Minibinder variants against Rickettsia prowazekii RP434

The site on the uncharacterized protein RP434 posed a mixed chemical problem: a three-helix minibinder had to cover a greasy helix while also meeting a sheet where aromatic rings lay among charged and amide side chains.

Target sequence: MSPQIIELLIFAIIAFYIINKLITTLGSTSEEEQIKNKSYFGEPVIKDVTYSTVKDHKKVERNVSRTQDIKVFKDIIVENNINAVVDGIEQIHKRLYSFDPVKFINNAKTAFQMIIEAAYKKDVKELSELIDKRYLEEFEKIIPSYGDFFDSSALSAKYSEIYMFGNNIFIKLLFQGKNVVDKIEDLQEEWTFTRNANTKEVDWFLSNIERV

Starting binder: SDEDAMLAILRGLAPGLQEAMALVDEREERGELSEDEQREVHALLAIASALVVAMAKKLGNTQIASRVEDQARVSL

Modelled complex:
Amino acid sequence: MSPQIIELLIFAIIAFYIINKLITTLGSTSEEEQIKNKSYFGEPVIKDVTYSTVKDHKKVERNVSRTQDIKVFKDIIVENNINAVVDGIEQIHKRLYSFDPVKFINNAKTAFQMIIEAAYKKDVKELSELIDKRYLEEFEKIIPSYGDFFDSSALSAKYSEIYMFGNNIFIKLLFQGKNVVDKIEDLQEEWTFTRNANTKEVDWFLSNIERV
Amino acid sequence: SDEDAMLAILRGLAPGLQEAMALVDEREERGELSEDEQREVHALLAIASALVVAMAKKLGNTQIASRVEDQARVSL
Repeated sequence: MSPQIIELLIFAIIAFYIINKLITTLGSTSEEEQIKNKSYFGEPVIKDVTYSTVKDHKKVERNVSRTQDIKVFKDIIVENNINAVVDGIEQIHKRLYSFDPVKFINNAKTAFQMIIEAAYKKDVKELSELIDKRYLEEFEKIIPSYGDFFDSSALSAKYSEIYMFGNNIFIKLLFQGKNVVDKIEDLQEEWTFTRNANTKEVDWFLSNIERV
Repeated sequence: SDEDAMLAILRGLAPGLQEAMALVDEREERGELSEDEQREVHALLAIASALVVAMAKKLGNTQIASRVEDQARVSL
């Protein structure tokens, strides 16, 4: 048995032990309290169209009852990911009936601008409203790598991945832009936006940035 | 093969990790964990997540690795 396989077995044993310990410890107490969760079942979803963490181009991500035909929007999906993103949108629609991929990507471009502007102004309160609280510290480490000028008219965004894990939805967008002021490298970054699918909040938060 | 067996194990661990994270999240929402218990379960989840990510990367399953990393960032 190769050393690499032995290492993987050790990792698996430890991970398995921890996961099972957590499930048995926490799951055993939940059997007597299953009835307490029925409030999620009967409560109507309330949308607040006036609330927004994105101020400039669109007011609030609205609930629209538009049927999604993503195949006509191939230019907003990363070339080799079309089938995967379409599957992700179908998964999202099971939880967020009115999700509109075209509207979301336009709102995400606005959120990009708001986040960069808030970072430049050192507006920590606005950043905390746009960025997931657990990612904010990491984001602050990369702020110096952004210039203080960005031409939003050259910004493009394409879906690279959409999926659910646990109760959270993750949308990954490839942002591409050109710096027209100096010789700083053109922007090519993957931004991840996340939302809890079970809450009444309609806001999405930046949870990761990865340079491509 | 040994690698195929490890991939099958990985594909079993990821849903278990997802369930464990959901249980912790539910207990936290209901206020059923003390501060000490919350720190302990978060530390355990961080370790389990790191191990699953390392396995996924070594086995070339970038999808599981990326998804576990994404969830850990917003939970831990």

Every structure and binding outcome here came from prediction, not measurement. Each mutant was made by swapping residues in the incumbent, the best binder so far, and was compared with it. Swaps were carried forward only where stated.

1. The swap set E29Y, S66E and D70W was predicted to underperform the incumbent by far. On binder helix 3, W70 reached target S207 and N208 but gave up the aspartate's hydrogen bond to Y163 and salt bridge to K172. Binder E66 paired with target K172 but lay near E210, a possible source of repulsion. Position 29 made no lasting contact, and no single swap could be blamed.

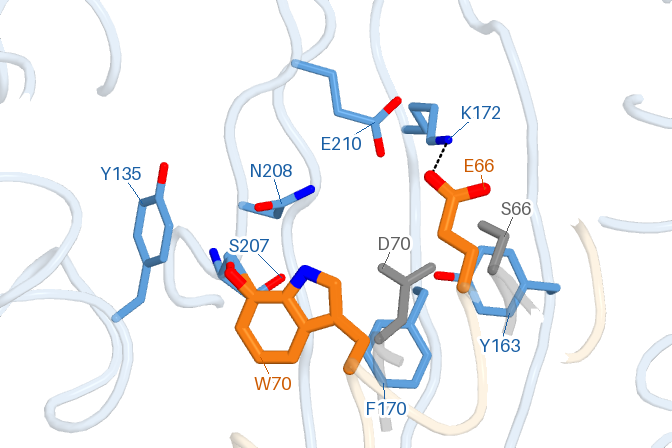
D70W and S66E near target Y163, F170, K172 and E210, with old side chains gray, new ones orange and target residues blue. Each close-up shows one of several predicted models, with close polar atoms joined by dashes; some don't hold up in repeat predictions, and the text doesn't count them.

2. Predicted affinity increased following D2E, E3H and V41N, and this mutant became the incumbent. Binder E2 still lay against target I5, and binder N41 against target L22, while H3 found no stable partner. Elsewhere, target F165 gained binder M21 and lost binder R67. These small changes did not explain the gain.

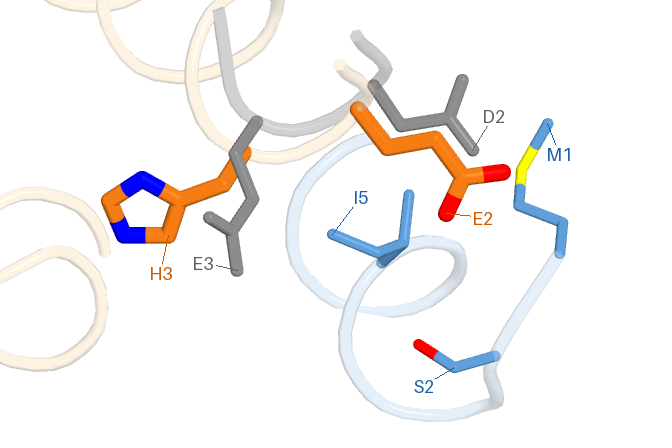
D2E and E3H beside target M1, S2 and I5.

3. D25Q, Q63K and D70L greatly weakened the modelled association. Binder L70 rested on target F170, T192, S207 and N208 but could not make the aspartate's polar bonds, and binder S66 also let go of target K172. Positions 25 and 63 only grazed the target. The share of each swap remained unresolved.

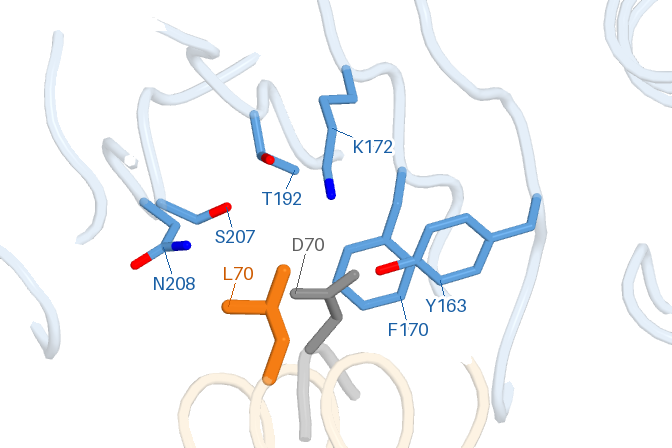
D70L among target Y163, F170, K172 and T192.

4. The E2L, S66Y and R73T mutant lost a great deal of predicted affinity. The old side chains had touched target I5, hydrogen-bonded to K172 and leaned on N208, respectively. The mutant could not be placed reliably on the target, so no new contacts could be interpreted.

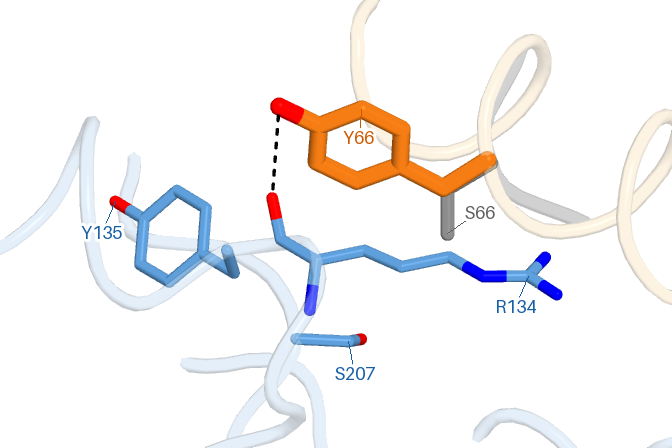
S66Y with target R134, Y135 and S207, the old binder overlaid on the new pose.

5. The single swap V24L fell far below the incumbent in the prediction. Both side chains touched target L26 from helix 1, but binder A20, M21 and D70 lost their packing against target L22, F165 and Y163, respectively. The longer leucine may have shifted the binder's seating on both helix and sheet.

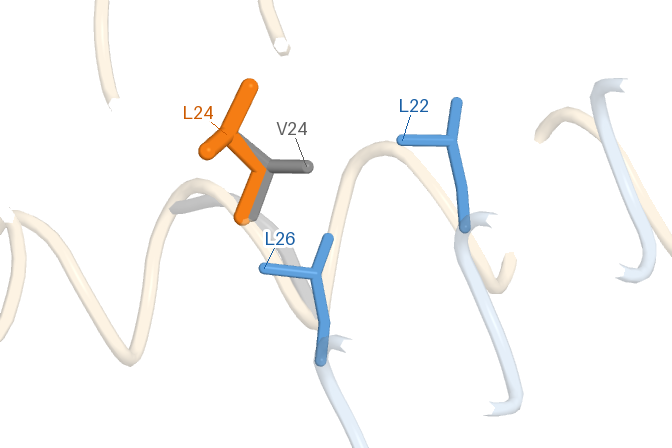
V24L beside target L22 and L26.

6. Computed affinity decreased sharply following D25L, R67F, D70W and S75E. Binder F67 and W70 met the sheet's aromatic rings at the price of salt bridges to target E161 and K172. Binder L25 had no steady partner, and E75 made a backbone hydrogen bond to target R134. The added aromatic surface apparently did not offset the set's combined costs.

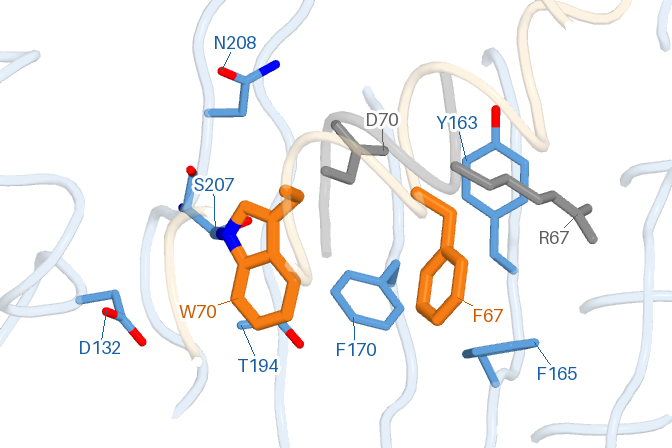
D70W and R67F against target Y163, F165, F170 and S207.

7. Q18S strengthened the predicted association and was carried forward. The helix 1 serine kept the glutamine's contact with target F165 and added a hydrogen bond to the G166 backbone, while binder A22 gained a backbone hydrogen bond to target N167. A short hydroxyl side chain probably let the helix settle against this loop.

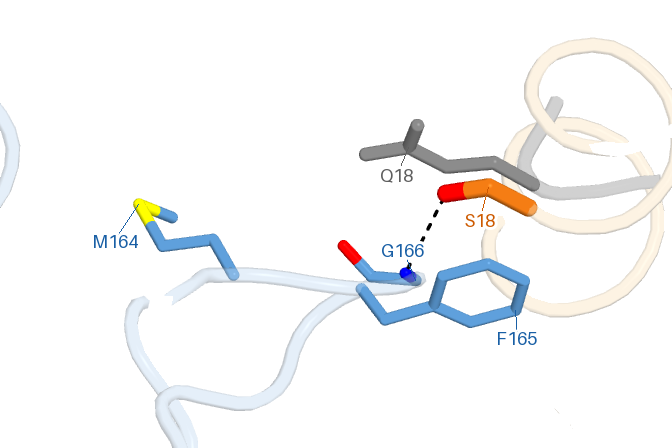
Q18S beside target M164, F165 and G166.

8. The E2D, N41V and K58R mutant roughly kept its predicted affinity. Positions 2 and 41 still touched target I5 and L22. On helix 2, arginine reproduced the lysine's salt bridge to target E7 and its contact with L8, suggesting that either long, positive side chain served.

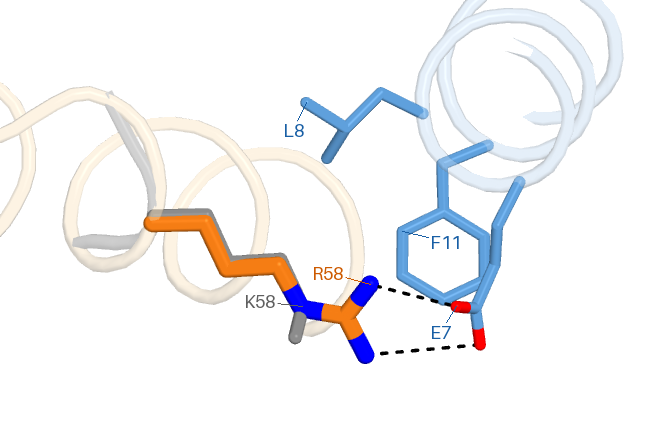
K58R beside target E7, L8 and F11.

9. The set S18I, A54W and M55Y was predicted to underperform the incumbent. Binder I18 still touched target F165 but lacked the hydroxyl to bond with G166, a plausible cost. On helix 2, W54 spread onto target E7 and L8, while Y55 lost the methionine's contact with target F11. Either bulky ring may also have contributed.

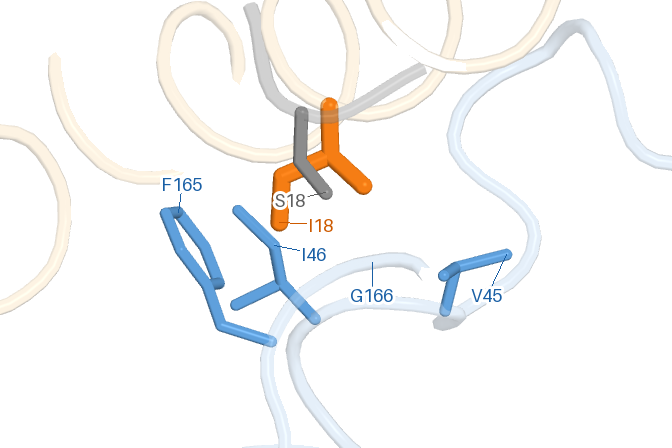
S18I with target V45, I46, F165 and G166.

10. Expected affinity increased slightly following M21Y, E26D, N41V and K58R, and all four were kept. Binder D26 hydrogen-bonded to target N167, which the glutamate had only brushed, and binder D25 gained a bond to target N196. Binder Y21, V41 and R58 retained their predecessors' partners. The new polar bonds may have supplied the edge, though no swap was isolated.

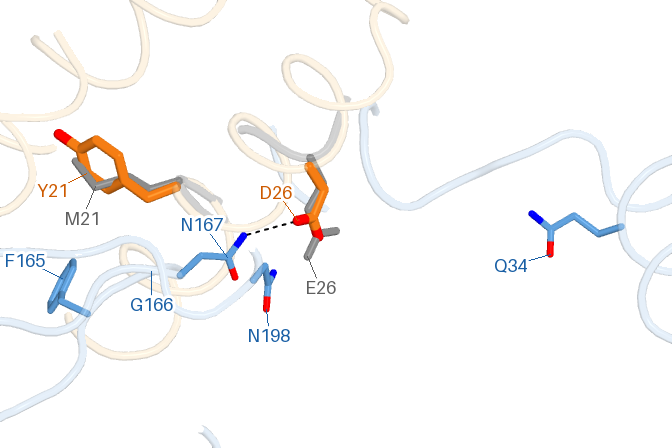
E26D and M21Y near target F165, G166, N167 and N198.

11. R27F did not appreciably alter the modelled association. Near the end of helix 1, the arginine's hydrogen bond to the target L26 backbone gave way to ring packing across L26, T29 and S30. The exchange seemed about even.

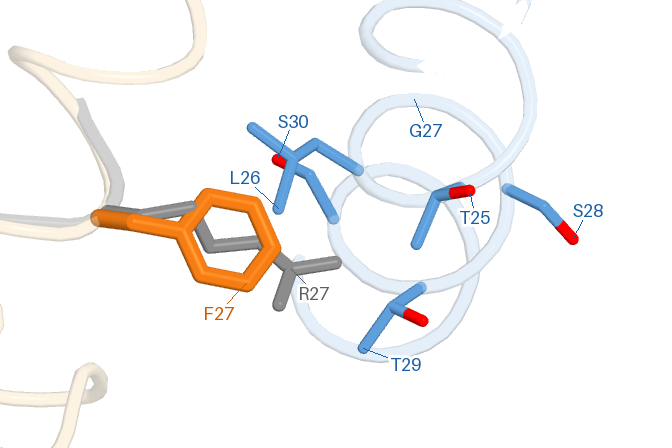
R27F along target L26, T29 and S30.

12. The D25E, V41N, V52I and S66R mutant kept about the same predicted affinity. Binder R66 formed salt bridges to target E161, E190 and E210, but approached the positive K172, the serine's former partner, which perhaps cancelled the benefit. Binder E25 preserved the bonds to target N167 and N196. Position 41 stayed on target L22, and position 52 moved into fuller contact with target A15.

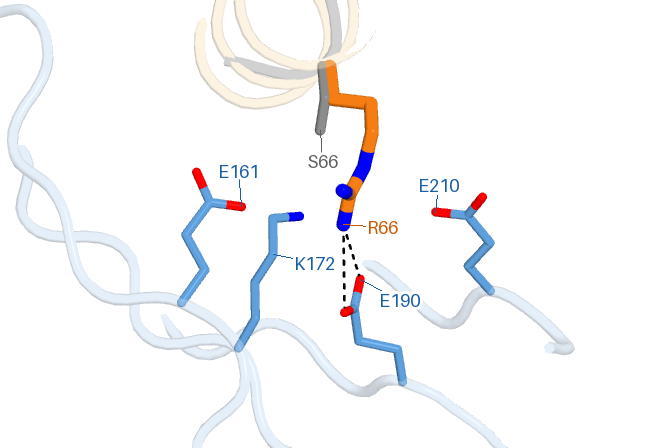
S66R among target E161, K172, E190 and E210.

13. The swap A22E was predicted to roughly match the incumbent. The alanine on helix 1 had touched target G166, and glutamate extended that contact to N167. Its charge found no salt bridge, which may be why the extra reach brought little.

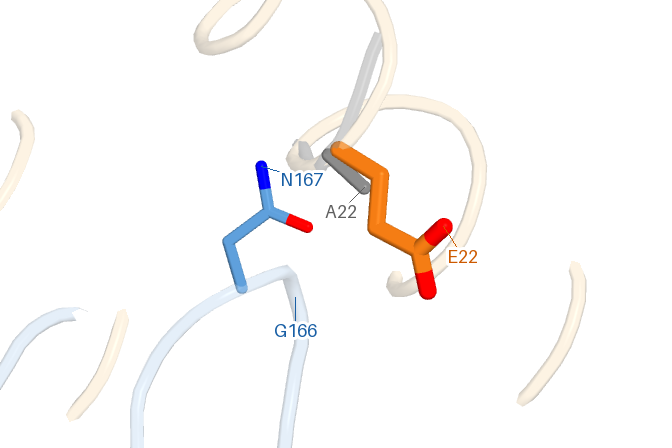
A22E beside target G166 and N167.

14. Computed affinity was essentially maintained following L23H. Histidine covered the same target residues as leucine, namely I23, L26 and G27. This helix 1 position appeared to accept a more polar side chain of similar size.

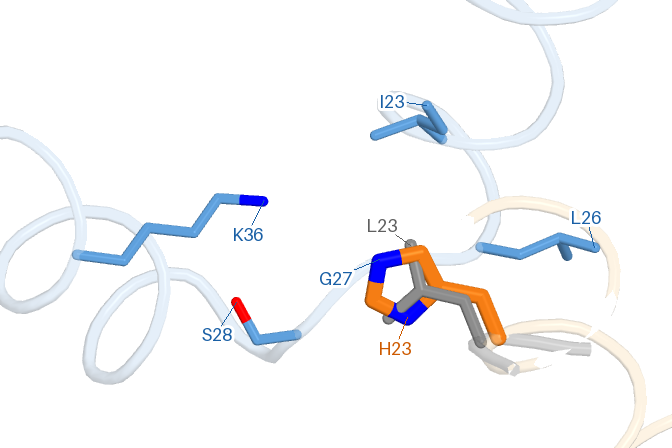
L23H against target I23, L26 and G27.

15. H42R, R58K and Q71G left the predicted association about unchanged. Position 42 stayed off the interface, and binder K58 kept the bridge to target E7. Glycine at 71 surrendered a hydrogen bond to target N168 and most of the packing on F165 and F170, so those contacts seemed dispensable or were compensated elsewhere.

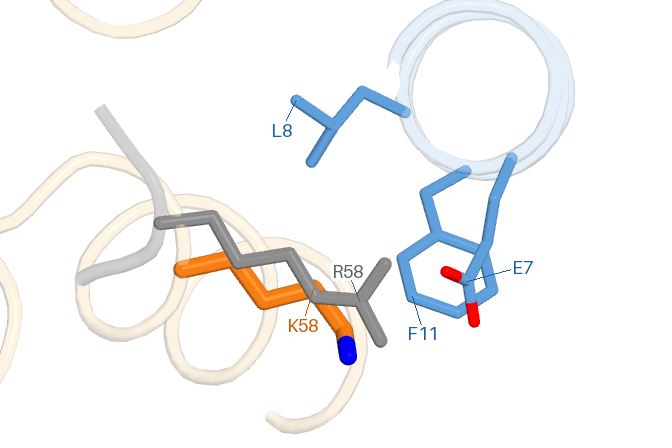
R58K beside target E7, L8 and F11.

16. The E2I, S18Q, E19K and Q71G mutant lost predicted affinity. Binder Q18 bonded to the backbone of target M164 instead of G166, and binder G71 again made little contact. Position 2 kept target I5 but lost M1, while position 19 gained a salt bridge to target E31. Losing the serine was the likeliest cause, given mutant 7 and the tolerance of Q71G in mutant 15.

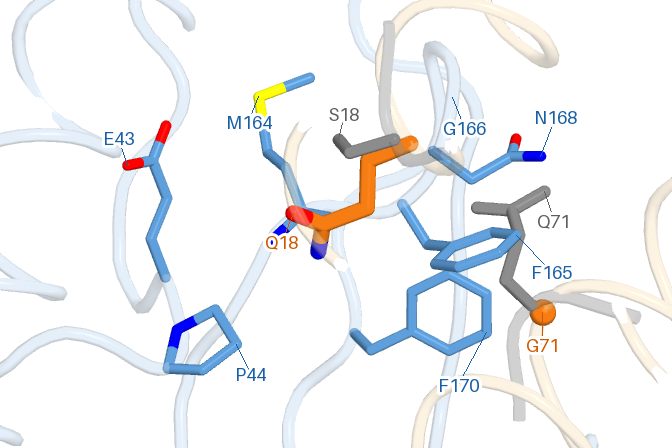
S18Q and Q71G near target M164, F165, G166, N168 and F170.

17. The single swap D70I stood about level with the incumbent in the prediction. Isoleucine lay against target F170 and N208 without the aspartate's bonds to Y163 and K172. Those bonds thus appeared unnecessary in this background, and their loss alone could not be assumed to explain mutants 1, 3 and 6.

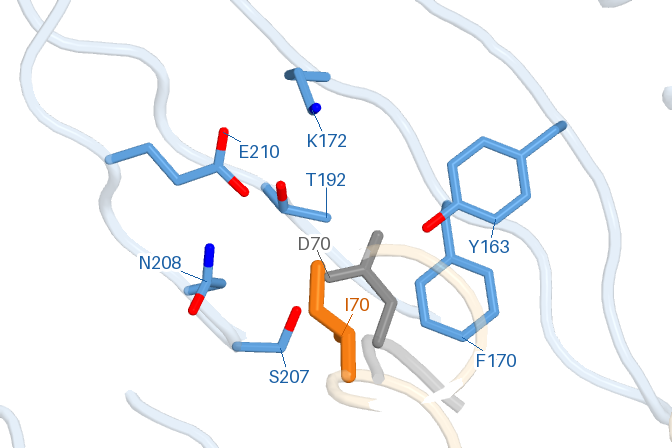
D70I among target Y163, F170, K172 and N208.

18. Expected affinity held roughly steady following L17N, L51M, L59M and L76W. On helix 2, M51 still covered target F11, I14 and A15, and M59 still touched target L8, as suited a flexible, nonpolar substitute for leucine. Binder N17 kept target I19 and F165, and the binder's last residue still only skimmed target R134.

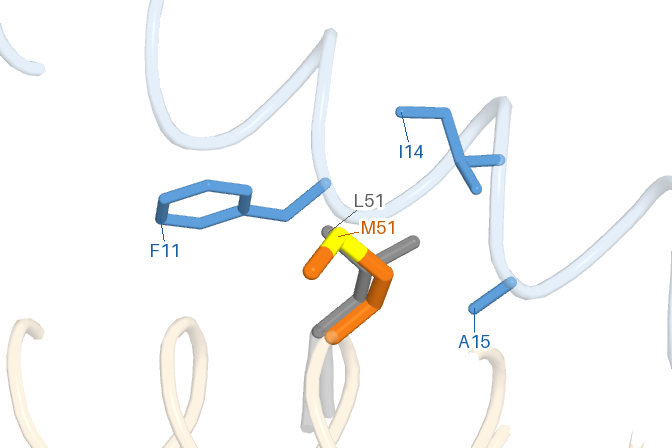
L51M against target F11, I14 and A15.

The best design was mutant 10, predicted to bind far better than the start. It carried D2E, E3H, Q18S, M21Y, E26D and K58R, with position 41 returned to valine.

Final binder: SEHDAMLAILRGLAPGLSEAYALVDDREERGELSEDEQREVHALLAIASALVVAMAKRLGNTQIASRVEDQARVSL

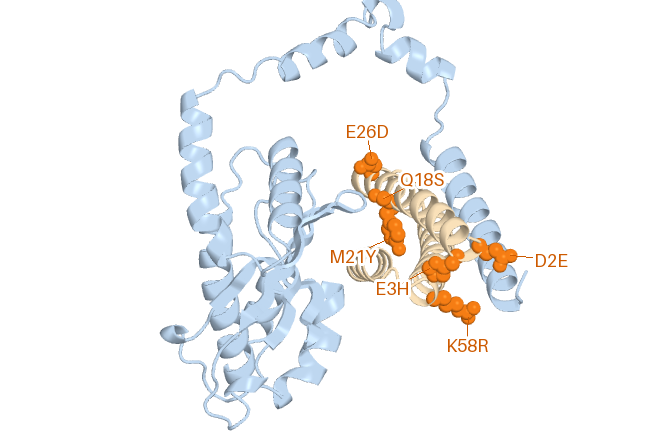
The whole final complex, with the target pale blue, the binder pale orange and side chains that differ from the start as orange spheres.

The predictions favored a binder with a largely nonpolar face along the target helix, built from M6, L13, V24, L44, L45, I47, A48, L51 and M55. Much of that face went untested, but size mattered at 24, where valine far outperformed leucine. At target F165 and the adjoining loop, the clearest preference was for a small hydrogen-bonding serine at binder position 18, with weaker support for Y21 on the ring and D25 and D26 beside the target's asparagines. Either lysine or arginine at 58 suited target E7.

On the sheet, the favored design kept binder S66, R67 and D70 facing target K172, E161 and Y163, although isoleucine was tolerated at 70. The predictions argued against leucine at 24 and longer side chains at 18. Less certainly, because these swaps came in groups, they also disfavored an acid at 66 and bulky aromatics at 54, 55, 66, 67 or 70.